# Editing an antibody against sporulation protein YabP

The target was sporulation protein YabP from Eubacteriales, possibly a single domain of it: MEEKIKQRRSHRLNMEDRKRLEMTGISDVISFDLNKILLETDYGVITVKGDNLHVNRLSVEKGELDIDGSIQSLEYSEVSSFGKKGESFFSRLMR

The starting antibody Fv, with heavy (HC) and light (LC) chains each numbered sequentially: VH: QVQLQQPGAELVKPGASVKLSCKASGYTFTGDFMHWVKQRPGHGLEWIGEILPLIGQINYNEKIQKKATLTADKSSSTAFMQLSSLTSEDSAVYYCARQTSETPWGVWGAGTTVTVSS VL: DILLTQSPAILSVSPGERVSFSCRASQSVGNKLHWYQQRTNGSPRLLIKYATTLMSGIPSRFSGSGSGTDFTLSINSVESEDIANYYCQQDSSRPPTFGSGTKLEIK

Computed backbone of the complex, before any changes:
Amino acid sequence: MEEKIKQRRSHRLNMEDRKRLEMTGISDVISFDLNKILLETDYGVITVKGDNLHVNRLSVEKGELDIDGSIQSLEYSEVSSFGKKGESFFSRLMR
Amino acid sequence: QVQLQQPGAELVKPGASVKLSCKASGYTFTGDFMHWVKQRPGHGLEWIGEILPLIGQINYNEKIQKKATLTADKSSSTAFMQLSSLTSEDSAVYYCARQTSETPWGVWGAGTTVTVSS
Amino acid sequence: DILLTQSPAILSVSPGERVSFSCRASQSVGNKLHWYQQRTNGSPRLLIKYATTLMSGIPSRFSGSGSGTDFTLSINSVESEDIANYYCQQDSSRPPTFGSGTKLEIK
Repeated sequence: MEEKIKQRRSHRLNMEDRKRLEMTGISDVISFDLNKILLETDYGVITVKGDNLHVNRLSVEKGELDIDGSIQSLEYSEVSSFGKKGESFFSRLMR
Repeated sequence: QVQLQQPGAELVKPGASVKLSCKASGYTFTGDFMHWVKQRPGHGLEWIGEILPLIGQINYNEKIQKKATLTADKSSSTAFMQLSSLTSEDSAVYYCARQTSETPWGVWGAGTTVTVSS
Repeated sequence: DILLTQSPAILSVSPGERVSFSCRASQSVGNKLHWYQQRTNGSPRLLIKYATTLMSGIPSRFSGSGSGTDFTLSINSVESEDIANYYCQQDSSRPPTFGSGTKLEIK
């Protein structure tokens, strides 16, 4: 079995006043609540922590996500064992 | 041909509840916001709340007495709004409207006219 | 909540005249101000998104301008089919809110 090697999806972040975060290159939403958001990209898992976090705009097709609230931290990690295999929202929707 | 289908009318008694439906077709239901709007005769448009079915995010207008409970059934592509403890002030047309990532509320249902009378 | 004030409440004009609708926000909404038309017995219809962008299928006689707090919808040559109520709406912050509307009448 040979998987097709493809180019990585471009990933960008724009943050305004620590109150709005606009993102591209989101391949999946692993989890989402008012204080913590875990998102998959081709460059790792991004963890966004804060307060009163809400989605304002979502494009599953384009992999784009805008949130607002009070943003405290953004962290990338290489943890890949969860979102793709058991809980992928975008994968189950996009098929 | 994106469409939102709403029943035309509901006649209900004071104190009862009604569950309004908004059946979506022609797009991927779960990834877009569905909004609910109230319009009384001679009044403007009032936002009741929104649901984003993909992640289960729901927001209500906190400035009005909470009468509404929003739900969605992903398998039938249908959004629901239950209105409870109805009074004559709840008599209105209730619209559902779709918001996408590129377009504010570009698709509206025809509205359901709710009449609360004894 | 962001209050949207529309003026005047009623515009009465002759066919072919230019008409302008005003919407003022109580605080800045950037460009997140949208215009809707609602004919009698009809649903709202999105005309202009993001203050200035004309929606597909809307006649070119409609246009929008403004940013921040002051916005204008214009019809450069009014036609009888334009008889309706016109609402502005912001979605810069929750709750999204609507103006009280302006009714367009034809003399």

Every structure and binding outcome here comes from computation, and nothing was measured.

## Mutant 1: HC T28L

The edit was HC T28L, in CDR-H1, and the predicted hold on the target was looser. HC Thr28 had rested against Leu93, in a helix near the target's C-terminus. Leucine might seem a natural partner for another leucine, but it found no lasting contact, and the antibody bound in a different pose. The starting design remained the incumbent.

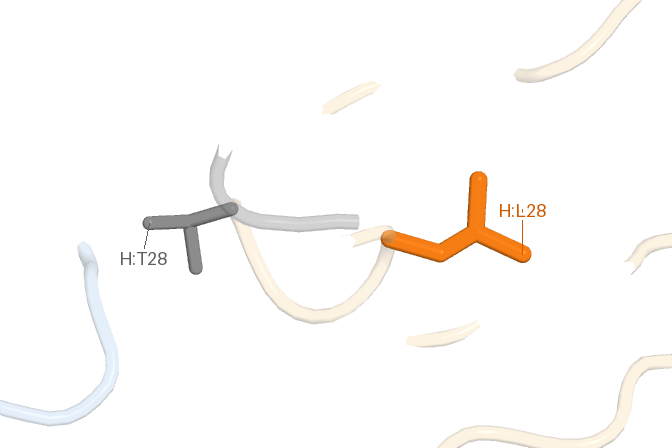
HC T28L, with the old binder laid onto the new pose, old side chain gray and new one orange; target residues, blue elsewhere, are too distant to appear. Only one of the repeated predictions is pictured each time, with dashes for its possible hydrogen bonds; the text follows the consensus of the predictions, so the two can differ.

## Mutant 2: HC L54W

Against the incumbent, the HC L54W mutant lost on predicted affinity. In CDR-H2, Leu54 had nestled against the target's Phe89, Phe90 and Leu93. Tryptophan left that hydrophobic cluster for the target's Val29 and Leu58, which suggests that its large ring did not fit where leucine had. The edit was dropped.

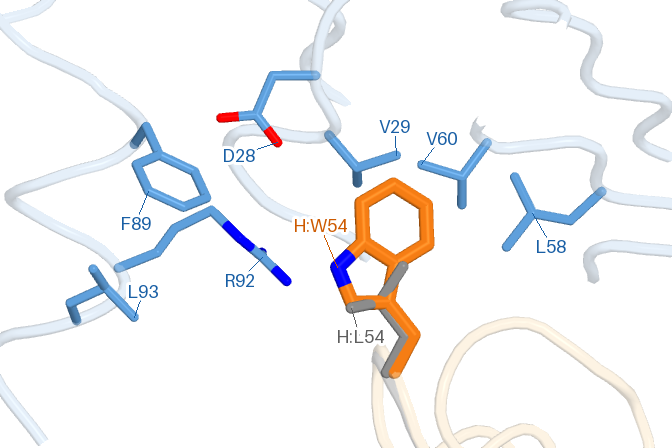
HC L54W near target residues including Val29, Leu58, Phe89 and Leu93.

## Mutant 3: HC F33T and HC S101Y

Together, HC F33T and HC S101Y had an unfavorable effect on predicted binding. In CDR-H1, Phe33 had covered the target's Val55 and Asn56, whereas the smaller threonine only grazed Asn56. In CDR-H3, Ser101 had touched the target's Arg57 and Ser59. Tyrosine spread across the target's Arg57 to Ser59 and Glu64 to Asp66, adding a backbone hydrogen bond to Arg57 and a hydrogen bond to Asp66.

Meanwhile, LC Arg94 in CDR-L3 lost its hydrogen bonds to the target's Val55 backbone and Asn56. The losses around those residues may have outweighed the tyrosine's gains. Neither edit was kept.

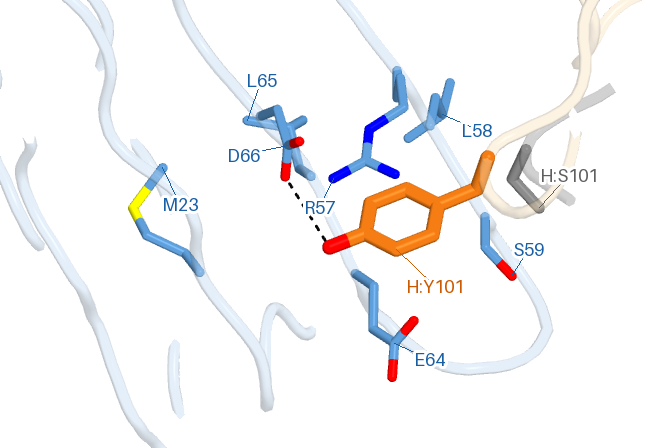
HC S101Y beside the target's Arg57 to Ser59 and Glu64 to Asp66.

## Mutant 4: HC L52D and HC S101R

The mutant carrying HC L52D and HC S101R was predicted to bind far less tightly than the incumbent. It could not be placed reliably on the target, so its contacts were unknown. CDR-H2 Leu52 had lain against the target's Val55 and Leu58, a poor setting for a charged aspartate, while arginine at HC 101 would bring positive charge near the target's Arg57. Either could have been responsible, and both were discarded.

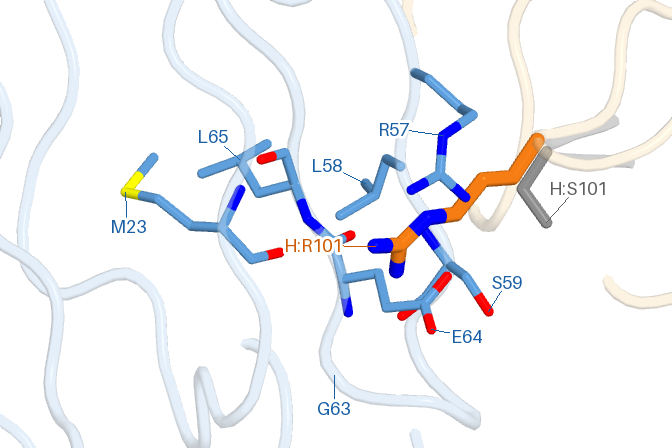
HC S101R, laid onto the earlier design's pose, near the target's Arg57, Ser59 and Glu64.

## Mutant 5: HC L52K

With HC L52K introduced, predicted affinity fell sharply. No trustworthy binding pose emerged, and this time a single edit was responsible. Burying a charge against the target's Val55 and Leu58 would mean stripping away its water with no opposite charge to compensate, which plausibly explains the result. HC Leu52 stayed.

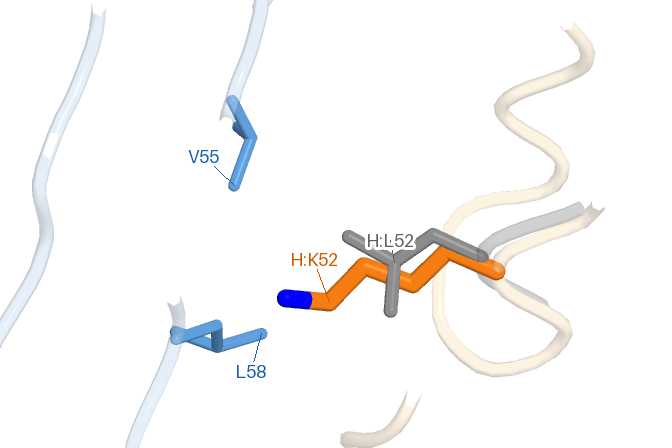
HC L52K, laid onto the earlier design's pose, with the target's Val55 and Leu58.

## Mutant 6: HC F33Y and HC L54R

Put simply, HC F33Y with HC L54R made the antibody stick much less tightly in the prediction. Its pose was too uncertain to read. Arginine would put a charge where HC Leu54 had met the target's Phe89, Phe90 and Leu93, and tyrosine would add a hydroxyl near the target's Val55 and Asn56. Their effects could not be separated, and neither was retained.

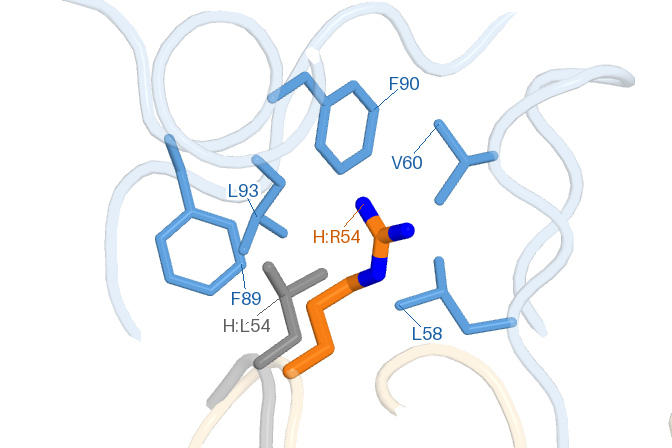
HC L54R with the target's Leu58, Val60, Phe89, Phe90 and Leu93.

## Mutant 7: HC F33Y and HC E102D

The edits were HC F33Y and HC E102D, and the modelled hold on the target was much looser. Again no dependable pose was found. CDR-H3 Glu102 had formed a salt bridge with the target's Lys62, which the shorter aspartate might struggle to reach. Since this mutant shared HC F33Y with the previous one, suspicion also fell on the added hydroxyl, without proof. The incumbent stood.

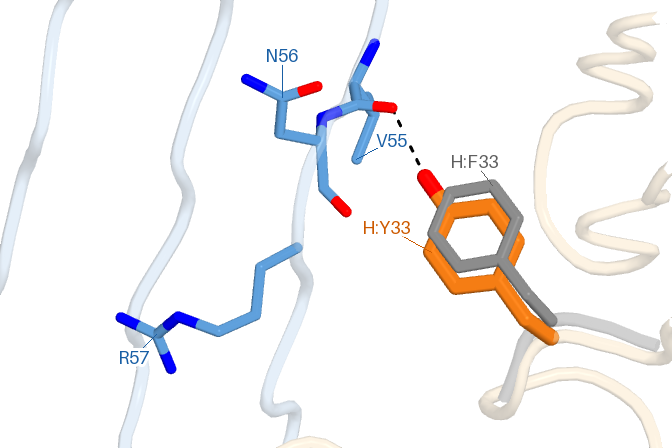
HC F33Y beside the target's Val55, Asn56 and Arg57.

## Mutant 8: HC G31K and HC F33N

The mutant with HC G31K and HC F33N trailed the incumbent in predicted affinity. CDR-H1 Gly31 had only brushed the target's Leu58 and Val60, whereas lysine reached its Leu93 and formed a salt bridge with its Glu61. Asparagine at HC 33, however, kept none of the phenylalanine's contacts.

HC Gln57 and HC Asn59 gained packing against the target's Phe32 and His54, respectively, but HC Leu54 lost the target's Leu93, and LC Arg94 lost its bond to the target's Val55 backbone. The new salt bridge apparently could not offset these losses, and both edits were dropped.

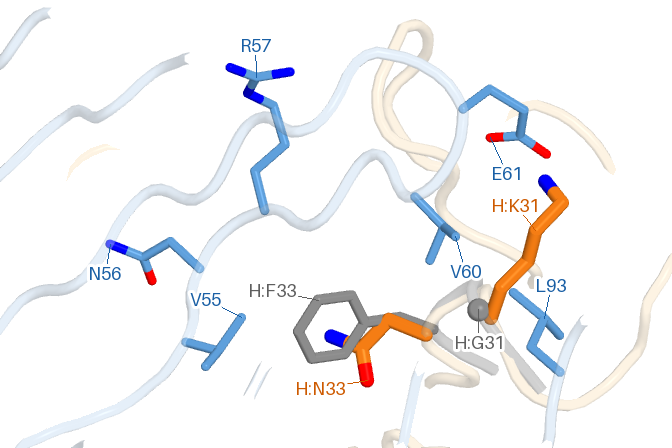
HC G31K and HC F33N with target residues including Val55, Asn56, Glu61 and Leu93.

## Mutant 9: HC E102G

The computed effect of HC E102G on binding was unfavorable. Glycine removed a possible repulsion from the target's Glu64, but also the salt bridge to its Lys62. Elsewhere, HC Asn59 lost its hydrogen bond to the target's His54, while HC Lys74 came to touch the target's Leu93. The salt bridge seemed worth the nearby like charge, though glycine may also have loosened the loop. HC Glu102 was retained.

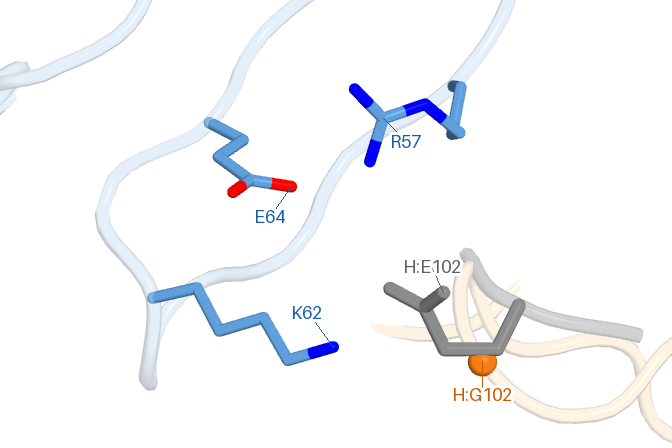
HC E102G with the target's Arg57, Lys62 and Glu64.

## Mutant 10: HC G31E and HC Q57R

Combining HC G31E and HC Q57R was predicted to leave the antibody binding far less tightly than the incumbent. No credible pose remained. CDR-H2 Gln57 had sat against the target's His54 and Val55 and hydrogen-bonded to the Val55 backbone, an arrangement the longer arginine might not reproduce. Glutamate at HC 31 would also add charge near the target's Leu58 and Val60. Neither edit went forward.

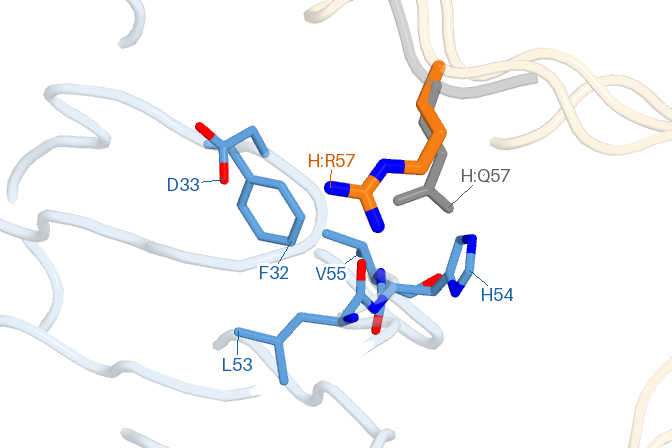
HC Q57R, laid onto the earlier design's pose, near the target's Phe32, His54 and Val55.

## Mutant 11: HC L54V and HC W105F

With HC L54V and HC W105F introduced, predicted affinity rose. Valine kept the contacts with the target's Phe89 and Leu93 but gave up Phe90. Position 105, in CDR-H3, had no persistent target contact before or after, and LC Arg94 lost its hydrogen bond to the target's Asn56.

These contacts did not explain the gain. A compact side chain at HC 54 may fit more easily, or HC Phe105 may have acted indirectly. Both edits entered the new incumbent.

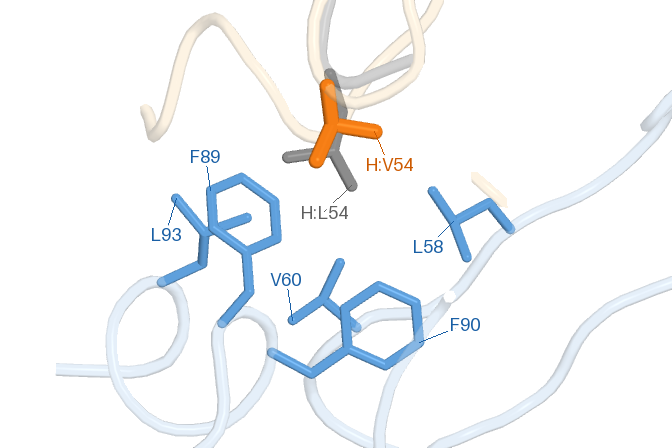
HC L54V with the target's Leu58, Val60, Phe89, Phe90 and Leu93.

## Mutant 12: HC T30E and LC D91K

In short, HC T30E with LC D91K made the antibody stick more tightly in the prediction. In the incumbent, CDR-H1 Thr30 had only skimmed the target's Leu93, and glutamate made no stable contact. Neither aspartate nor lysine at position 91 of CDR-L3 held on to the target. Longer-range electrostatics or loop shape may have mattered, but direct contacts offered no explanation. Both edits were carried forward.

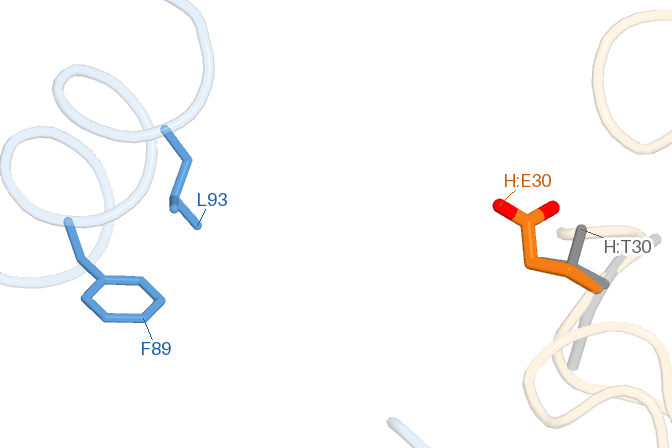
HC T30E near the target's Phe89 and Leu93.

## Mutant 13: HC V54F and LC K32P

The edits were HC V54F and LC K32P, and the expected hold on the target was looser. HC Val54, by now just grazing the target's Leu58, gave way to a ring touching its Val29, Leu58, Phe89 and Leu93. Proline removed the like-charge pairing between CDR-L1 Lys32 and the target's Arg20, and HC Glu102 gained a salt bridge to the target's Arg57.

On contacts alone, this looked like progress. The ring may have crowded the site, as tryptophan seemed to, or proline may have strained its loop. Neither edit was kept.

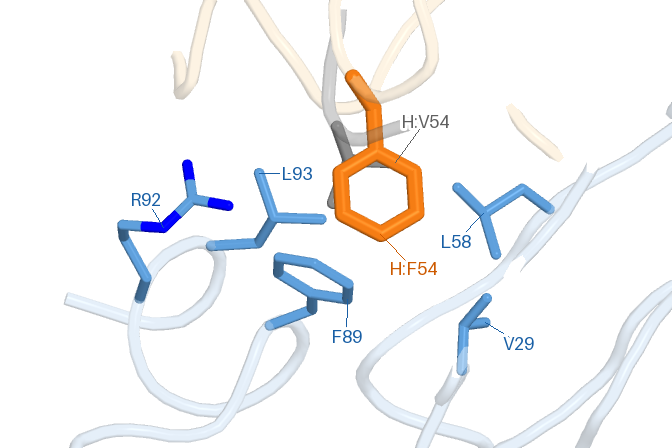
HC V54F with the target's Val29, Leu58, Phe89, Arg92 and Leu93.

## Mutant 14: HC S101F

Against the incumbent, the HC S101F mutant won on predicted affinity. Serine had touched only the target's Arg57 and Ser59. Phenylalanine extended this to the target's Leu58, Glu64 and Asp66, and added a backbone hydrogen bond to Arg57.

A flat ring can lie across neighboring strands and cover the nonpolar stems of charged side chains, which probably explains the gain. Tyrosine had occupied much the same site in mutant 3, but alongside the loss of HC Phe33. This mutant became the incumbent.

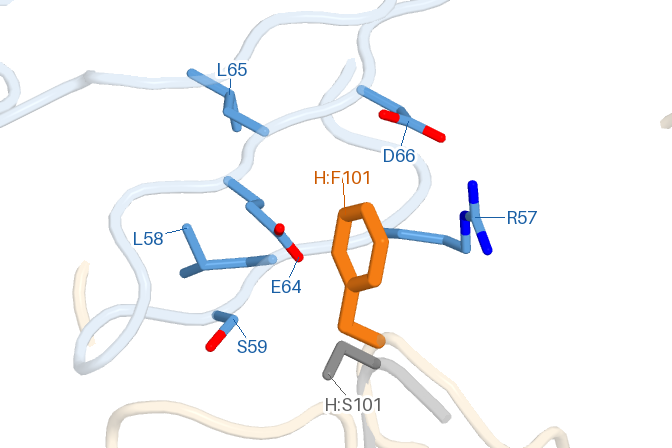
HC S101F beside the target's Arg57 to Ser59 and Glu64 to Asp66.

## Mutant 15: HC L52P

The computed effect of HC L52P on binding was strongly unfavorable. Proline lost leucine's contacts with the target's Val55 and Leu58, and the pose shifted. HC Phe33, Pro53 and Asn59 picked up packing against the target's Arg57, Leu58 and His54, respectively, while HC Glu30, Ile55 and Gln57 lost it against the target's Leu93, Phe32 and His54.

Being uncharged was apparently not enough here: the position seemed to need leucine's reach, or a backbone that proline could not adopt. The edit was discarded.

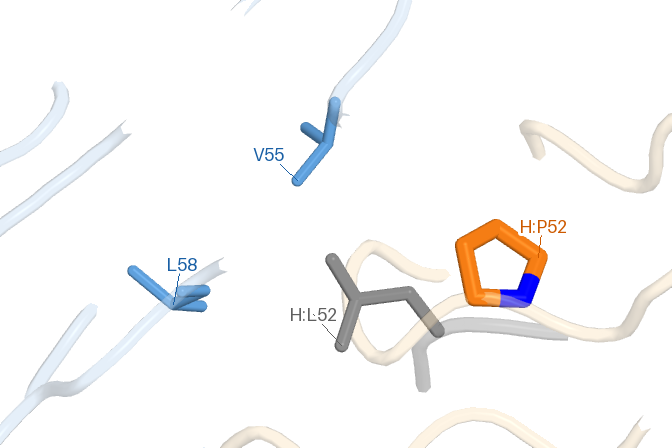
HC L52P with the target's Val55 and Leu58.

## Mutant 16: HC F101I and LC R94S

The mutant carrying HC F101I and LC R94S was expected to bind far less tightly than the incumbent. Its placement on the target was unreliable. Branched isoleucine would lack the flat face of HC Phe101, and serine would probably be too short to keep LC Arg94's hydrogen bond to the target's Val55 backbone. It also could not replace the salt bridge that arginine by then made with the target's Asp68. Blame could not be apportioned, and neither edit was kept.

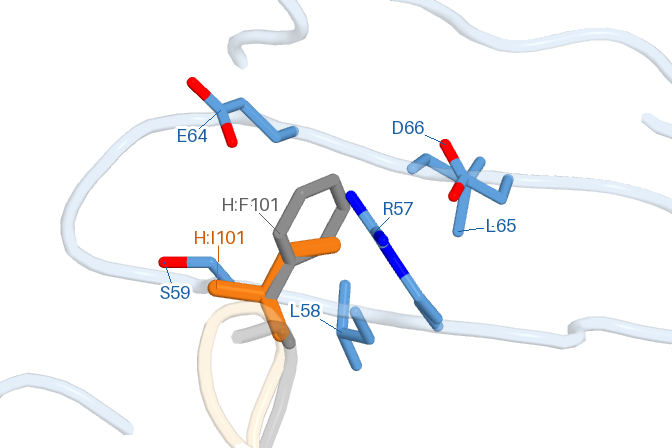
HC F101I with the target's Arg57 to Ser59 and Glu64 to Asp66.

## The final design

The best design was mutant 14, carrying HC T30E, L54V, S101F and W105F with LC D91K. It was predicted to bind far better than the starting antibody, with a confidently modelled interface.

Its sequence: VH: QVQLQQPGAELVKPGASVKLSCKASGYTFEGDFMHWVKQRPGHGLEWIGEILPVIGQINYNEKIQKKATLTADKSSSTAFMQLSSLTSEDSAVYYCARQTFETPFGVWGAGTTVTVSS VL: DILLTQSPAILSVSPGERVSFSCRASQSVGNKLHWYQQRTNGSPRLLIKYATTLMSGIPSRFSGSGSGTDFTLSINSVESEDIANYYCQQKSSRPPTFGSGTKLEIK

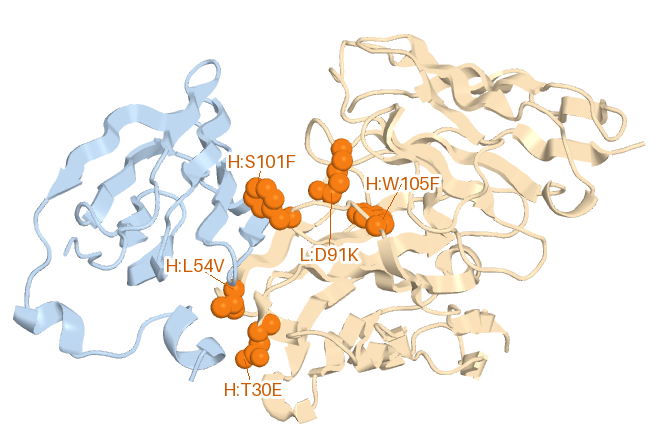
The whole final complex, with the target pale blue, the binder pale orange and side chains that differ from the start as orange spheres.

## What this target wants from a binder

The predictions favored nonpolar cover for the target's strand from His54 to Ser59. HC Leu52 lay against the target's Val55 and Leu58, and HC Phe33 against its Val55 and Asn56. An aromatic ring at HC 101, spanning toward the target's Glu64 and Asp66, gave the only improvement traceable to a single edit. Near the target's Phe89 and Leu93, the models favored modest aliphatic side chains, with HC Val54 flanked by HC Ile55, which also reached the target's Phe32.

Polar partners surrounded this core. HC Gln57 and LC Arg94 hydrogen-bonded to the target's Val55 backbone, HC Gln99 to its Asn56 backbone, HC Asn59 to its His54, and the LC Ser92 backbone to its Arg20. HC Glu102 paired with the target's Lys62, and LC Arg94 with its Asp68.

The predictions disfavored charge or proline at HC 52, tryptophan at HC 54, glycine at HC 102 and leucine at HC 28. Every mutant that replaced HC Phe33, HC Gln57 or LC Arg94 also fared worse, though always with a second edit present. Extra contacts alone were a poor guide, since several mutants gained them and still lost predicted affinity.